Designing a minibinder against a SinR family protein

How does a small helical protein grip a surface where charged and greasy side chains lie close together? That is the problem posed by this site on a SinR family protein from Pseudomonadota, which mixes lysines and acidic residues with aromatic rings and a proline-bearing loop. Covering nonpolar surface is generally favorable, but taking water away from a charge has a cost.

Target sequence: MANNLHISYDLMDPGQNYDAVIKAIKGLGSWAKVHKSFWYVNSKHSAGEARDIVWRAMDRNDKLYVVDATNNVAAWQNLSDEVSDHIRDQWSK

Starting binder, 85 residues: NLEGLSEKERILVLIEQAQQEFAPYHAALVAKYAGDSAAMMDLGVARDLAEEFFDLLREHALNGRVTEAQARRYIRRFLRRQMGQ

Co-folded model of the target and the binder:
């Protein structure tokens, strides 16, 4: 079973390489962008490993918060059908 | 149309113009890839990334943390990366 990660961040420099951060998050596993600066990823990585991987692409003034919600519940309102279906599909894997 | 505007005000206009350039580009891709779930999720990421970038640049402009020259450079680089120009 993989981990249900929630990843949240603040990027502080409009000149930084946002694509590198996005690539790092997508590389963690089966992802969905839940809303601005907040991702769900079904990942083989622990929260700590995921934090380390994503942080390498970030600037030292940024903020990053990773939660492993495996074996817990999630609820949401007003997300797209694509994102909602993806989370439902992945949550039990 | 920038006559008489402060540097801050000019930067805010540049951001608005860039948002107006990005929006129809993104909308056309959404229409083109309608029904392709994976493409639609990627387009959602792209939309959110643009909103995050413009919001952050606006915040820097309002706080005097970016010059007009820097803002023009950041916008040009961002749009080139996102729109392939």

Every structure and effect described here comes from a model that predicts and rates the interface, and none has been confirmed by experiment.

The binder meets the target mainly through its second helix, with some help from its third. Each mutant is made from the working design, the best so far, and compared with it.

What happens with Glu52Met? The binder's Glu52, on the second helix, forms a salt bridge with target Lys33, rests against target Lys36 and hydrogen bonds to the side chain and backbone of target Ser37.

Result: Predicted binding is weaker, and the edit is dropped. Met52 lies against target Tyr18 instead, while binder Met40 loses its contact with target Glu82, and binder Asp48 and Glu51 stop packing against target Lys36. A nonpolar contact apparently cannot replace the glutamate's polar network.

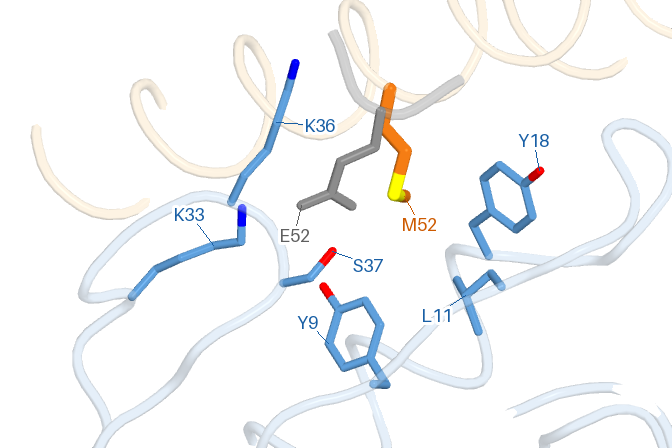
Glu52Met is shown with the old side chain in gray, the new one in orange and target residues, including Tyr18, Lys33, Lys36 and Ser37, in blue. Dashes in these pictures mark polar contacts in a single prediction; the text goes by what most predictions agree on, which may be fewer bonds.

What does Asp42Glu do? The binder's Asp42, earlier in the same helix, pairs with target Lys26 and leans on target Trp31.

Result: The edit is predicted to boost binding and enters the working design. Glu42 keeps the same partners, so the contacts alone do not explain the gain, though the longer side chain may reach them more comfortably.

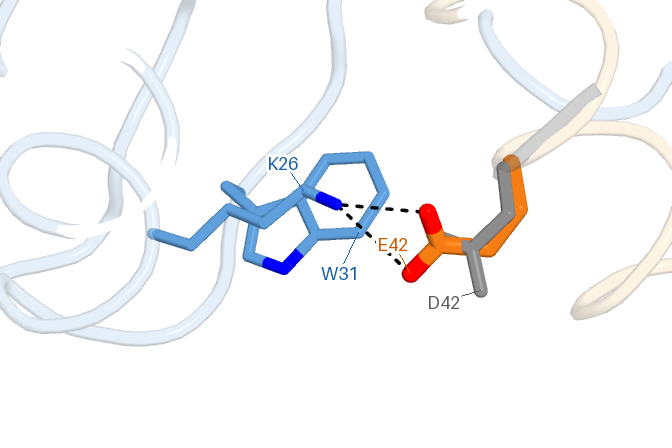
Asp42Glu is shown with target Lys26 and Trp31.

How does Arg77Thr fare? The binder's Arg77, on the third helix, hydrogen bonds to the backbone of target Gly15.

Result: Predicted binding is about the same, and Arg77 stays. Thr77 has no steady target contact, while binder Gln82 gains a hydrogen bond to target Asp19. Either the original bond is worth little or the new one offsets its loss.

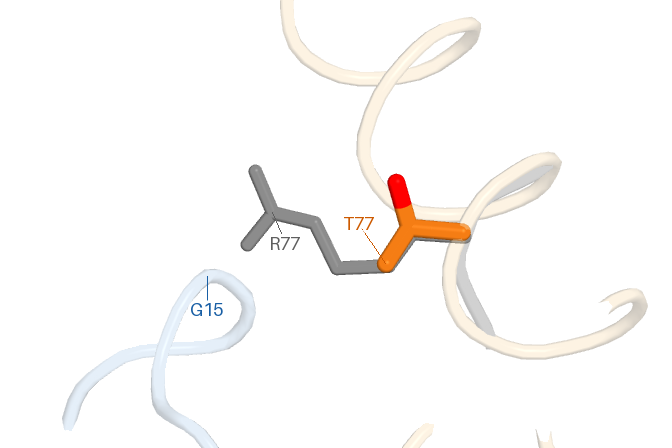
Arg77Thr is shown with target Gly15.

What follows from Arg65Lys? The binder's Arg65 sits in a loop and makes no lasting contact with the target.

Result: By the model, the mutant is about as likely to bind, and it is not kept. Lys65 also has no steady partner, so the target probably sees little difference.

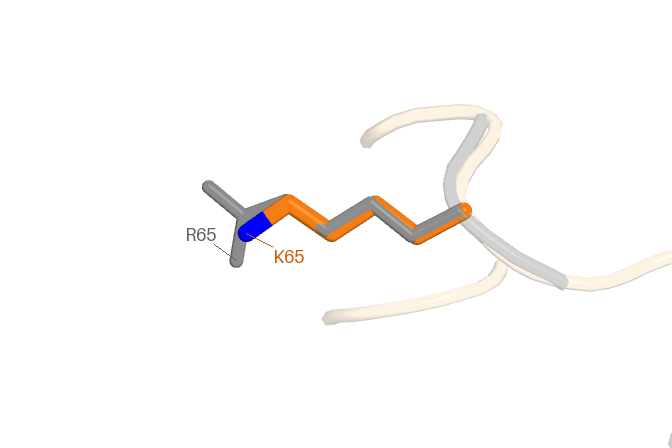
Arg65Lys is shown, with no target residue near enough to draw.

What about Glu42Lys? The binder's Glu42 forms a salt bridge with target Lys26 and lies against target Trp31.

Result: The mutant is far less likely to bind, by the model, and Glu42 stays. The binder can no longer be placed with confidence, so there are no new contacts to read. Repulsion between the new lysine and target Lys26 is a plausible cause.

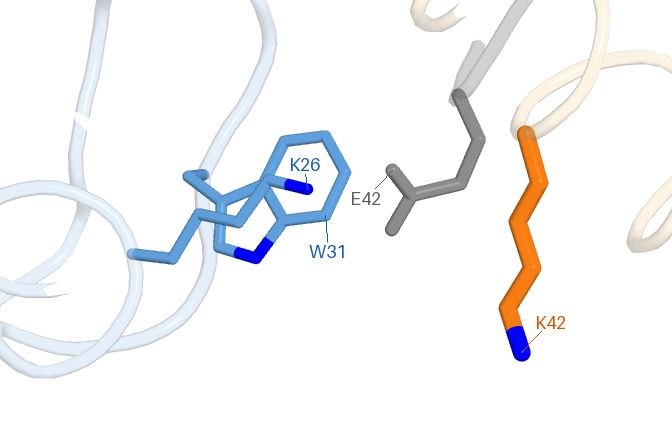
Glu42Lys is shown with target Lys26 and Trp31.

How does the interface respond to Glu52Lys? The binder's Glu52 engages target Lys33, Lys36 and Ser37.

Result: Predicted binding is much weaker, and the edit is discarded. Lys52 pairs with target Asp10 and touches target Leu11, hydrogen bonding to its backbone. These contacts seem a poor trade for an acid beside the target's lysines, a reminder that a new salt bridge need not mean a better interface.

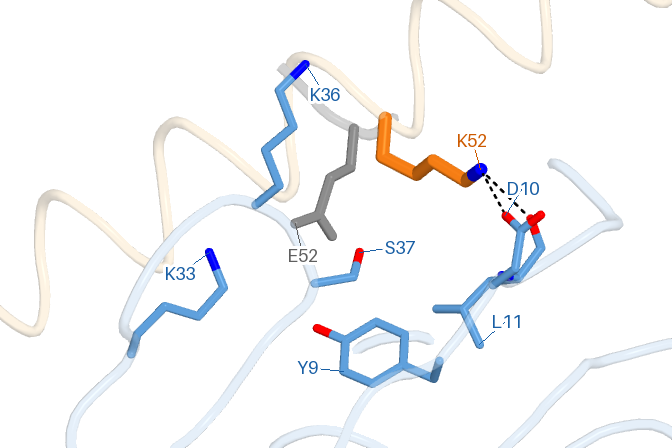
Glu52Lys is shown with target residues including Asp10, Leu11, Lys33, Lys36 and Ser37.

What does Arg77Glu do? It reverses the charge of the binder residue that hydrogen bonds to the backbone of target Gly15.

Result: Predicted binding is essentially unchanged, and the working design keeps Arg77. Glu77 finds no steady partner, which suggests that neither the bond nor the charge matters much here.

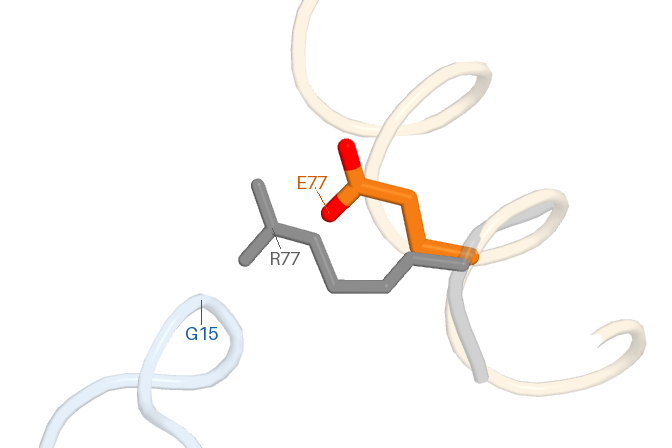
Arg77Glu is shown with target Gly15.

What happens with Glu52Arg? A long, basic side chain replaces the binder glutamate that contacts target Lys33, Lys36 and Ser37.

Result: The edit is predicted to diminish binding greatly, and Glu52 stays. Like lysine, Arg52 pairs with target Asp10 and bonds to the backbone of target Leu11. The likely problem is again the loss of the glutamate's network, perhaps worsened by positive charge near the target's lysines.

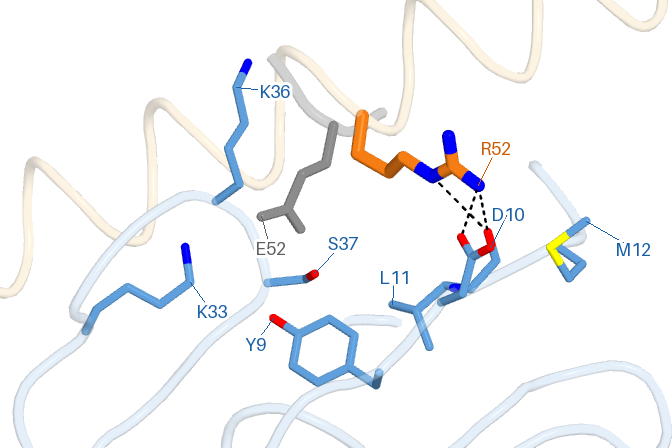
Glu52Arg is shown with target residues including Asp10, Leu11, Lys33, Lys36 and Ser37.

How does Val45Asn fare? The binder's Val45, on the second helix, nestles against target Trp31, Lys33 and Trp39.

Result: Predicted binding is far weaker, and Val45 is retained. The model finds no reliable arrangement for the complex. Asparagine is close to valine in size, but its amide probably gives up water between the tryptophans without finding hydrogen bonds in return.

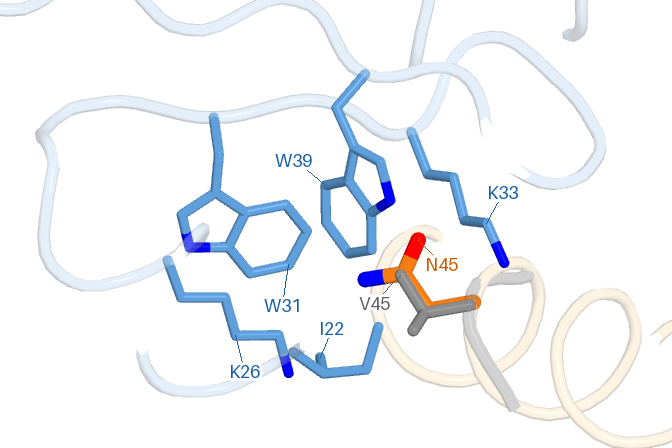
Val45Asn is shown with target residues including Trp31, Lys33 and Trp39.

What follows from Asp55Trp? The binder's Asp55, further along the second helix, forms a salt bridge with target Lys36.

Result: The model rates the mutant less likely to bind, so Asp55 stays. Trp55 makes no steady target contact, although binder Gln82 gains a hydrogen bond to target Asp19. The edit appears to give up a useful charge pair with no packing to show for it.

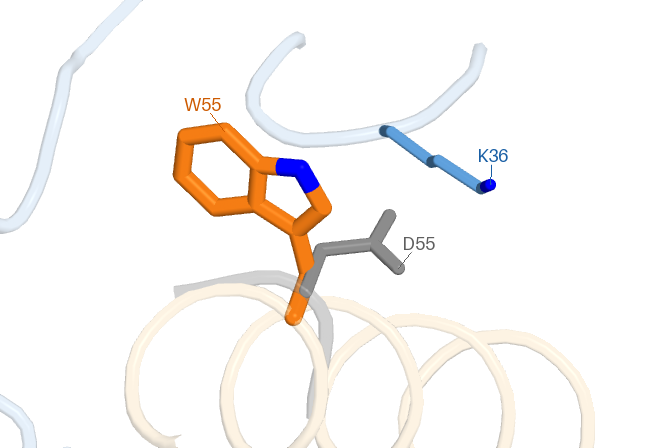
Asp55Trp is shown with target Lys36.

What about Glu52Leu? A branched, nonpolar side chain replaces the binder's acid beside target Lys33, Lys36 and Ser37.

Result: Predicted binding is much weaker, and the edit is dropped. Leu52 touches target Leu11 and Tyr18, and binder Gln82 again bonds to target Asp19. Since neutral and basic replacements both fall short, the missing glutamate contacts are the likeliest common cause.

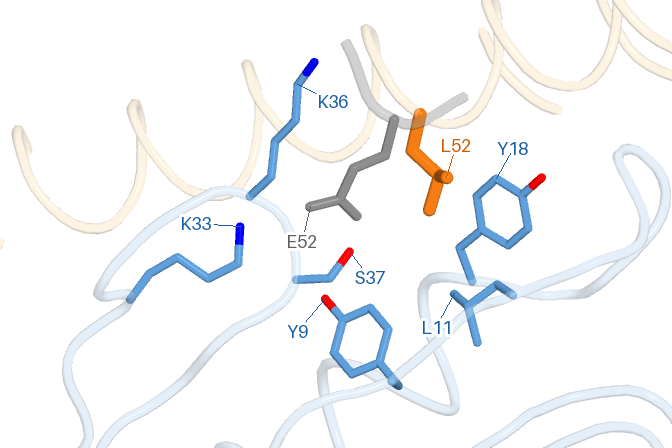
Glu52Leu is shown with target residues including Leu11, Tyr18, Lys33, Lys36 and Ser37.

What does Gln82Arg do? In the working design, Gln82 on the binder's third helix only grazes target Asp19.

Result: The mutant is more likely to bind, by the model, and becomes the working design. Arg82 forms a salt bridge with target Asp19, and binder Glu52 trades its hydrogen bond to the side chain of target Ser37 for one to target Tyr9. The gain could come from the charge pair or from this adjustment elsewhere.

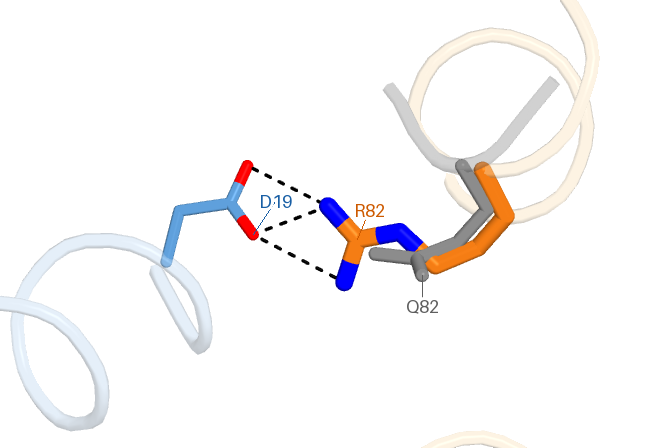
Gln82Arg is shown with target Asp19.

How does the interface respond to Leu56Ile? The binder's Leu56, on the second helix, lies against Met12, Asp13 and Pro14 in a target loop.

Result: The edit is predicted to diminish binding and is not kept. Ile56 retains target Asp13 and Pro14 but exchanges Met12 for Leu11 and Tyr18. Binder Glu52 loses its bonds to target Lys33 and Tyr9 while regaining the one to Ser37, binder Asp48 stops packing against target Lys33, and binder Val45 picks up target Ile22. Branching nearer the backbone may shift the helix enough to disturb its polar contacts.

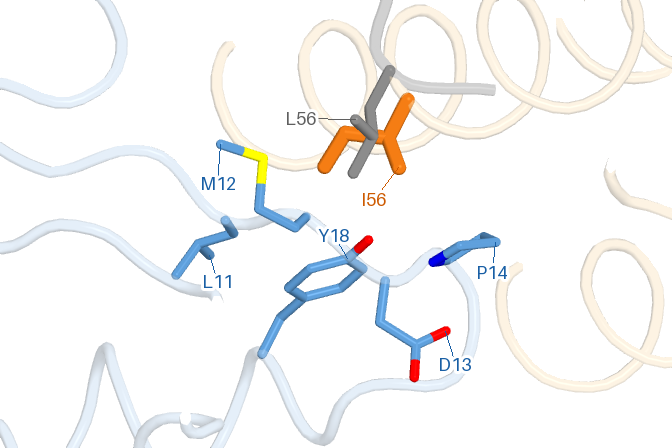
Leu56Ile is shown with target Leu11, Met12, Asp13, Pro14 and Tyr18.

What happens with His60Ile? The binder's His60, late in the second helix, hydrogen bonds to the backbone of target Met12 and rests on target Pro14.

Result: Predicted binding hardly moves, and His60 stays. Ile60 still touches target Pro14 but cannot make the hydrogen bond. Elsewhere, binder Val45 gains contact with target Ile22, and binder Arg81 loses a hydrogen bond to target Asn17. Covering the proline may be enough at this position.

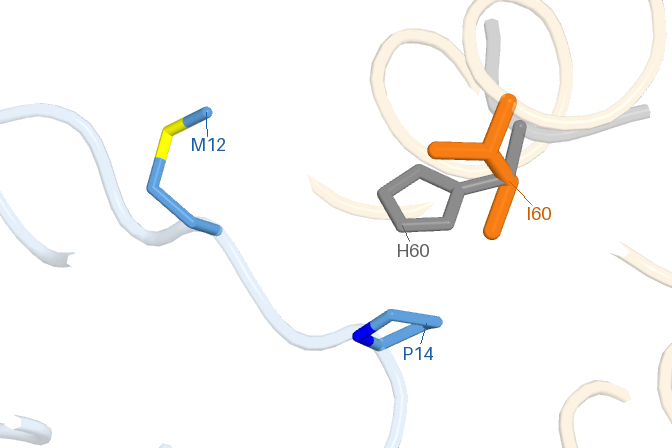
His60Ile is shown with target Met12 and Pro14.

How does Asp48Trp fare? The binder's Asp48, midway along the second helix, forms a salt bridge with target Lys33 and lies against both it and target Lys36.

Result: Predicted binding is stronger, and Trp48 joins the working design. The salt bridge is gone, but the ring packs against target Lys33, His35 and Lys36. A lysine has a long hydrocarbon stem beneath its charge, and a broad ring probably covers these stems well while binder Glu52 and Asp55 still supply countercharges.

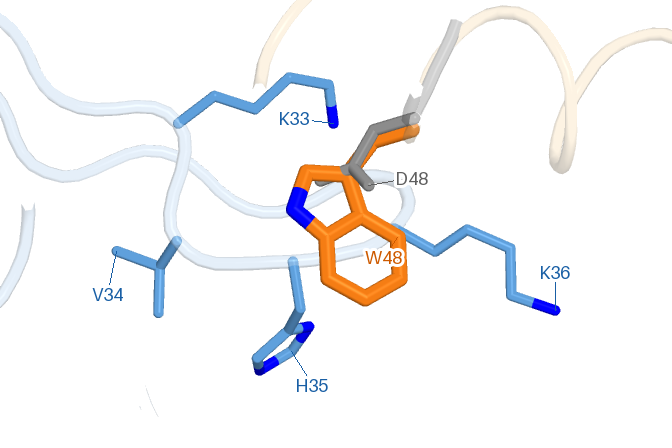
Asp48Trp is shown with target Lys33, Val34, His35 and Lys36.

What follows from Arg82His? The binder's Arg82 forms a salt bridge with target Asp19.

Result: The mutant is about as likely to bind, by the model, and Arg82 stays. His82 has no steady target contact, binder Arg77 gains a hydrogen bond to the backbone of target Pro14, and binder Phe53 loses contact with that proline. The salt bridge seems dispensable in this design, so it may not be the whole reason for the earlier gain.

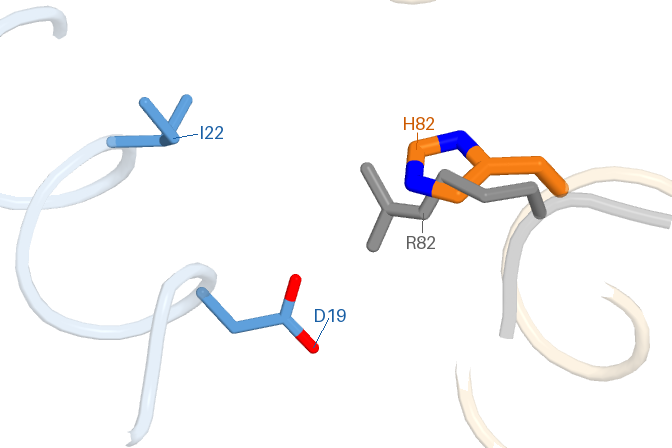
Arg82His is shown with target Asp19 and Ile22.

What about Glu51Gln? In the working design, Glu51 on the binder's second helix rests against target Lys36 without a salt bridge.

Result: Predicted binding is much the same, and Glu51 is retained. Gln51 touches the same lysine, suggesting that this contact does not depend on charge.

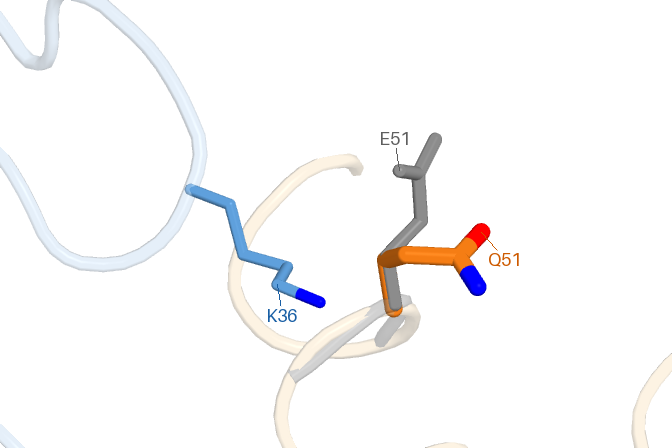
Glu51Gln is shown with target Lys36.

What does Arg77Glu do now that the binder carries Trp48 and Arg82? Its Arg77 still hydrogen bonds to the backbone of target Gly15.

Result: The model again predicts little change in binding, and the edit is left out. Glu77 has no steady target contact, so the position appears tolerant in this setting too.

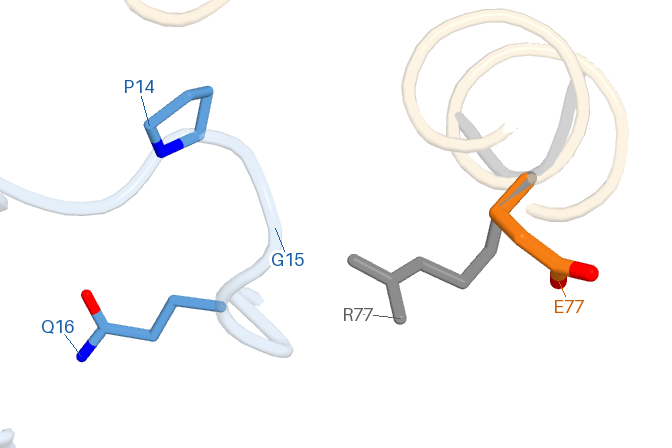
Arg77Glu is shown with target Pro14, Gly15 and Gln16.

The best design overall carries Asp42Glu, Asp48Trp and Gln82Arg. Its predicted binding is far stronger than that of the starting binder, and the model is confident in its interface.

Final binder: NLEGLSEKERILVLIEQAQQEFAPYHAALVAKYAGDSAAMMELGVARWLAEEFFDLLREHALNGRVTEAQARRYIRRFLRRRMGQ

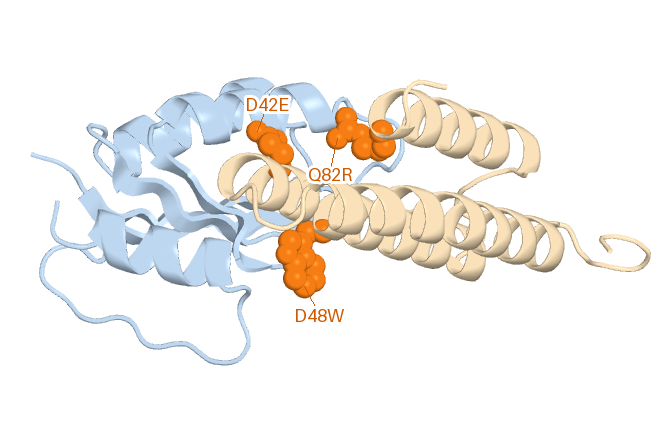
The whole final complex is shown with the target in pale blue, the binder in pale orange and the side chains that differ from the start as orange spheres.

What, then, does this target want from a binder? The predictions favor a helix that offers acids to the target's lysines: binder Glu42 to target Lys26, binder Asp55 to target Lys36, and binder Glu52 to target Lys33, with hydrogen bonds to target Tyr9 and the Ser37 backbone. Among these acids they favor nonpolar side chains of suitable shape, with binder Val45 against target Trp31 and Trp39, binder Trp48 across target Lys33, His35 and Lys36, and binder Leu56 on the target loop around Pro14. Binder Met41 and Phe53 also pack into the modelled interface, but no mutant tests them.

At binder position 82, near target Asp19, the predictions prefer arginine to glutamine, although histidine does about as well as arginine once Trp48 is present. Binder positions 51, 60, 65 and 77 tolerate the replacements tried. The changes to avoid in the binder, by the model, are a positive charge at 42, a basic or nonpolar residue at 52, a polar amide at 45, a bulky ring in place of the acid at 55, and isoleucine in place of leucine at 56.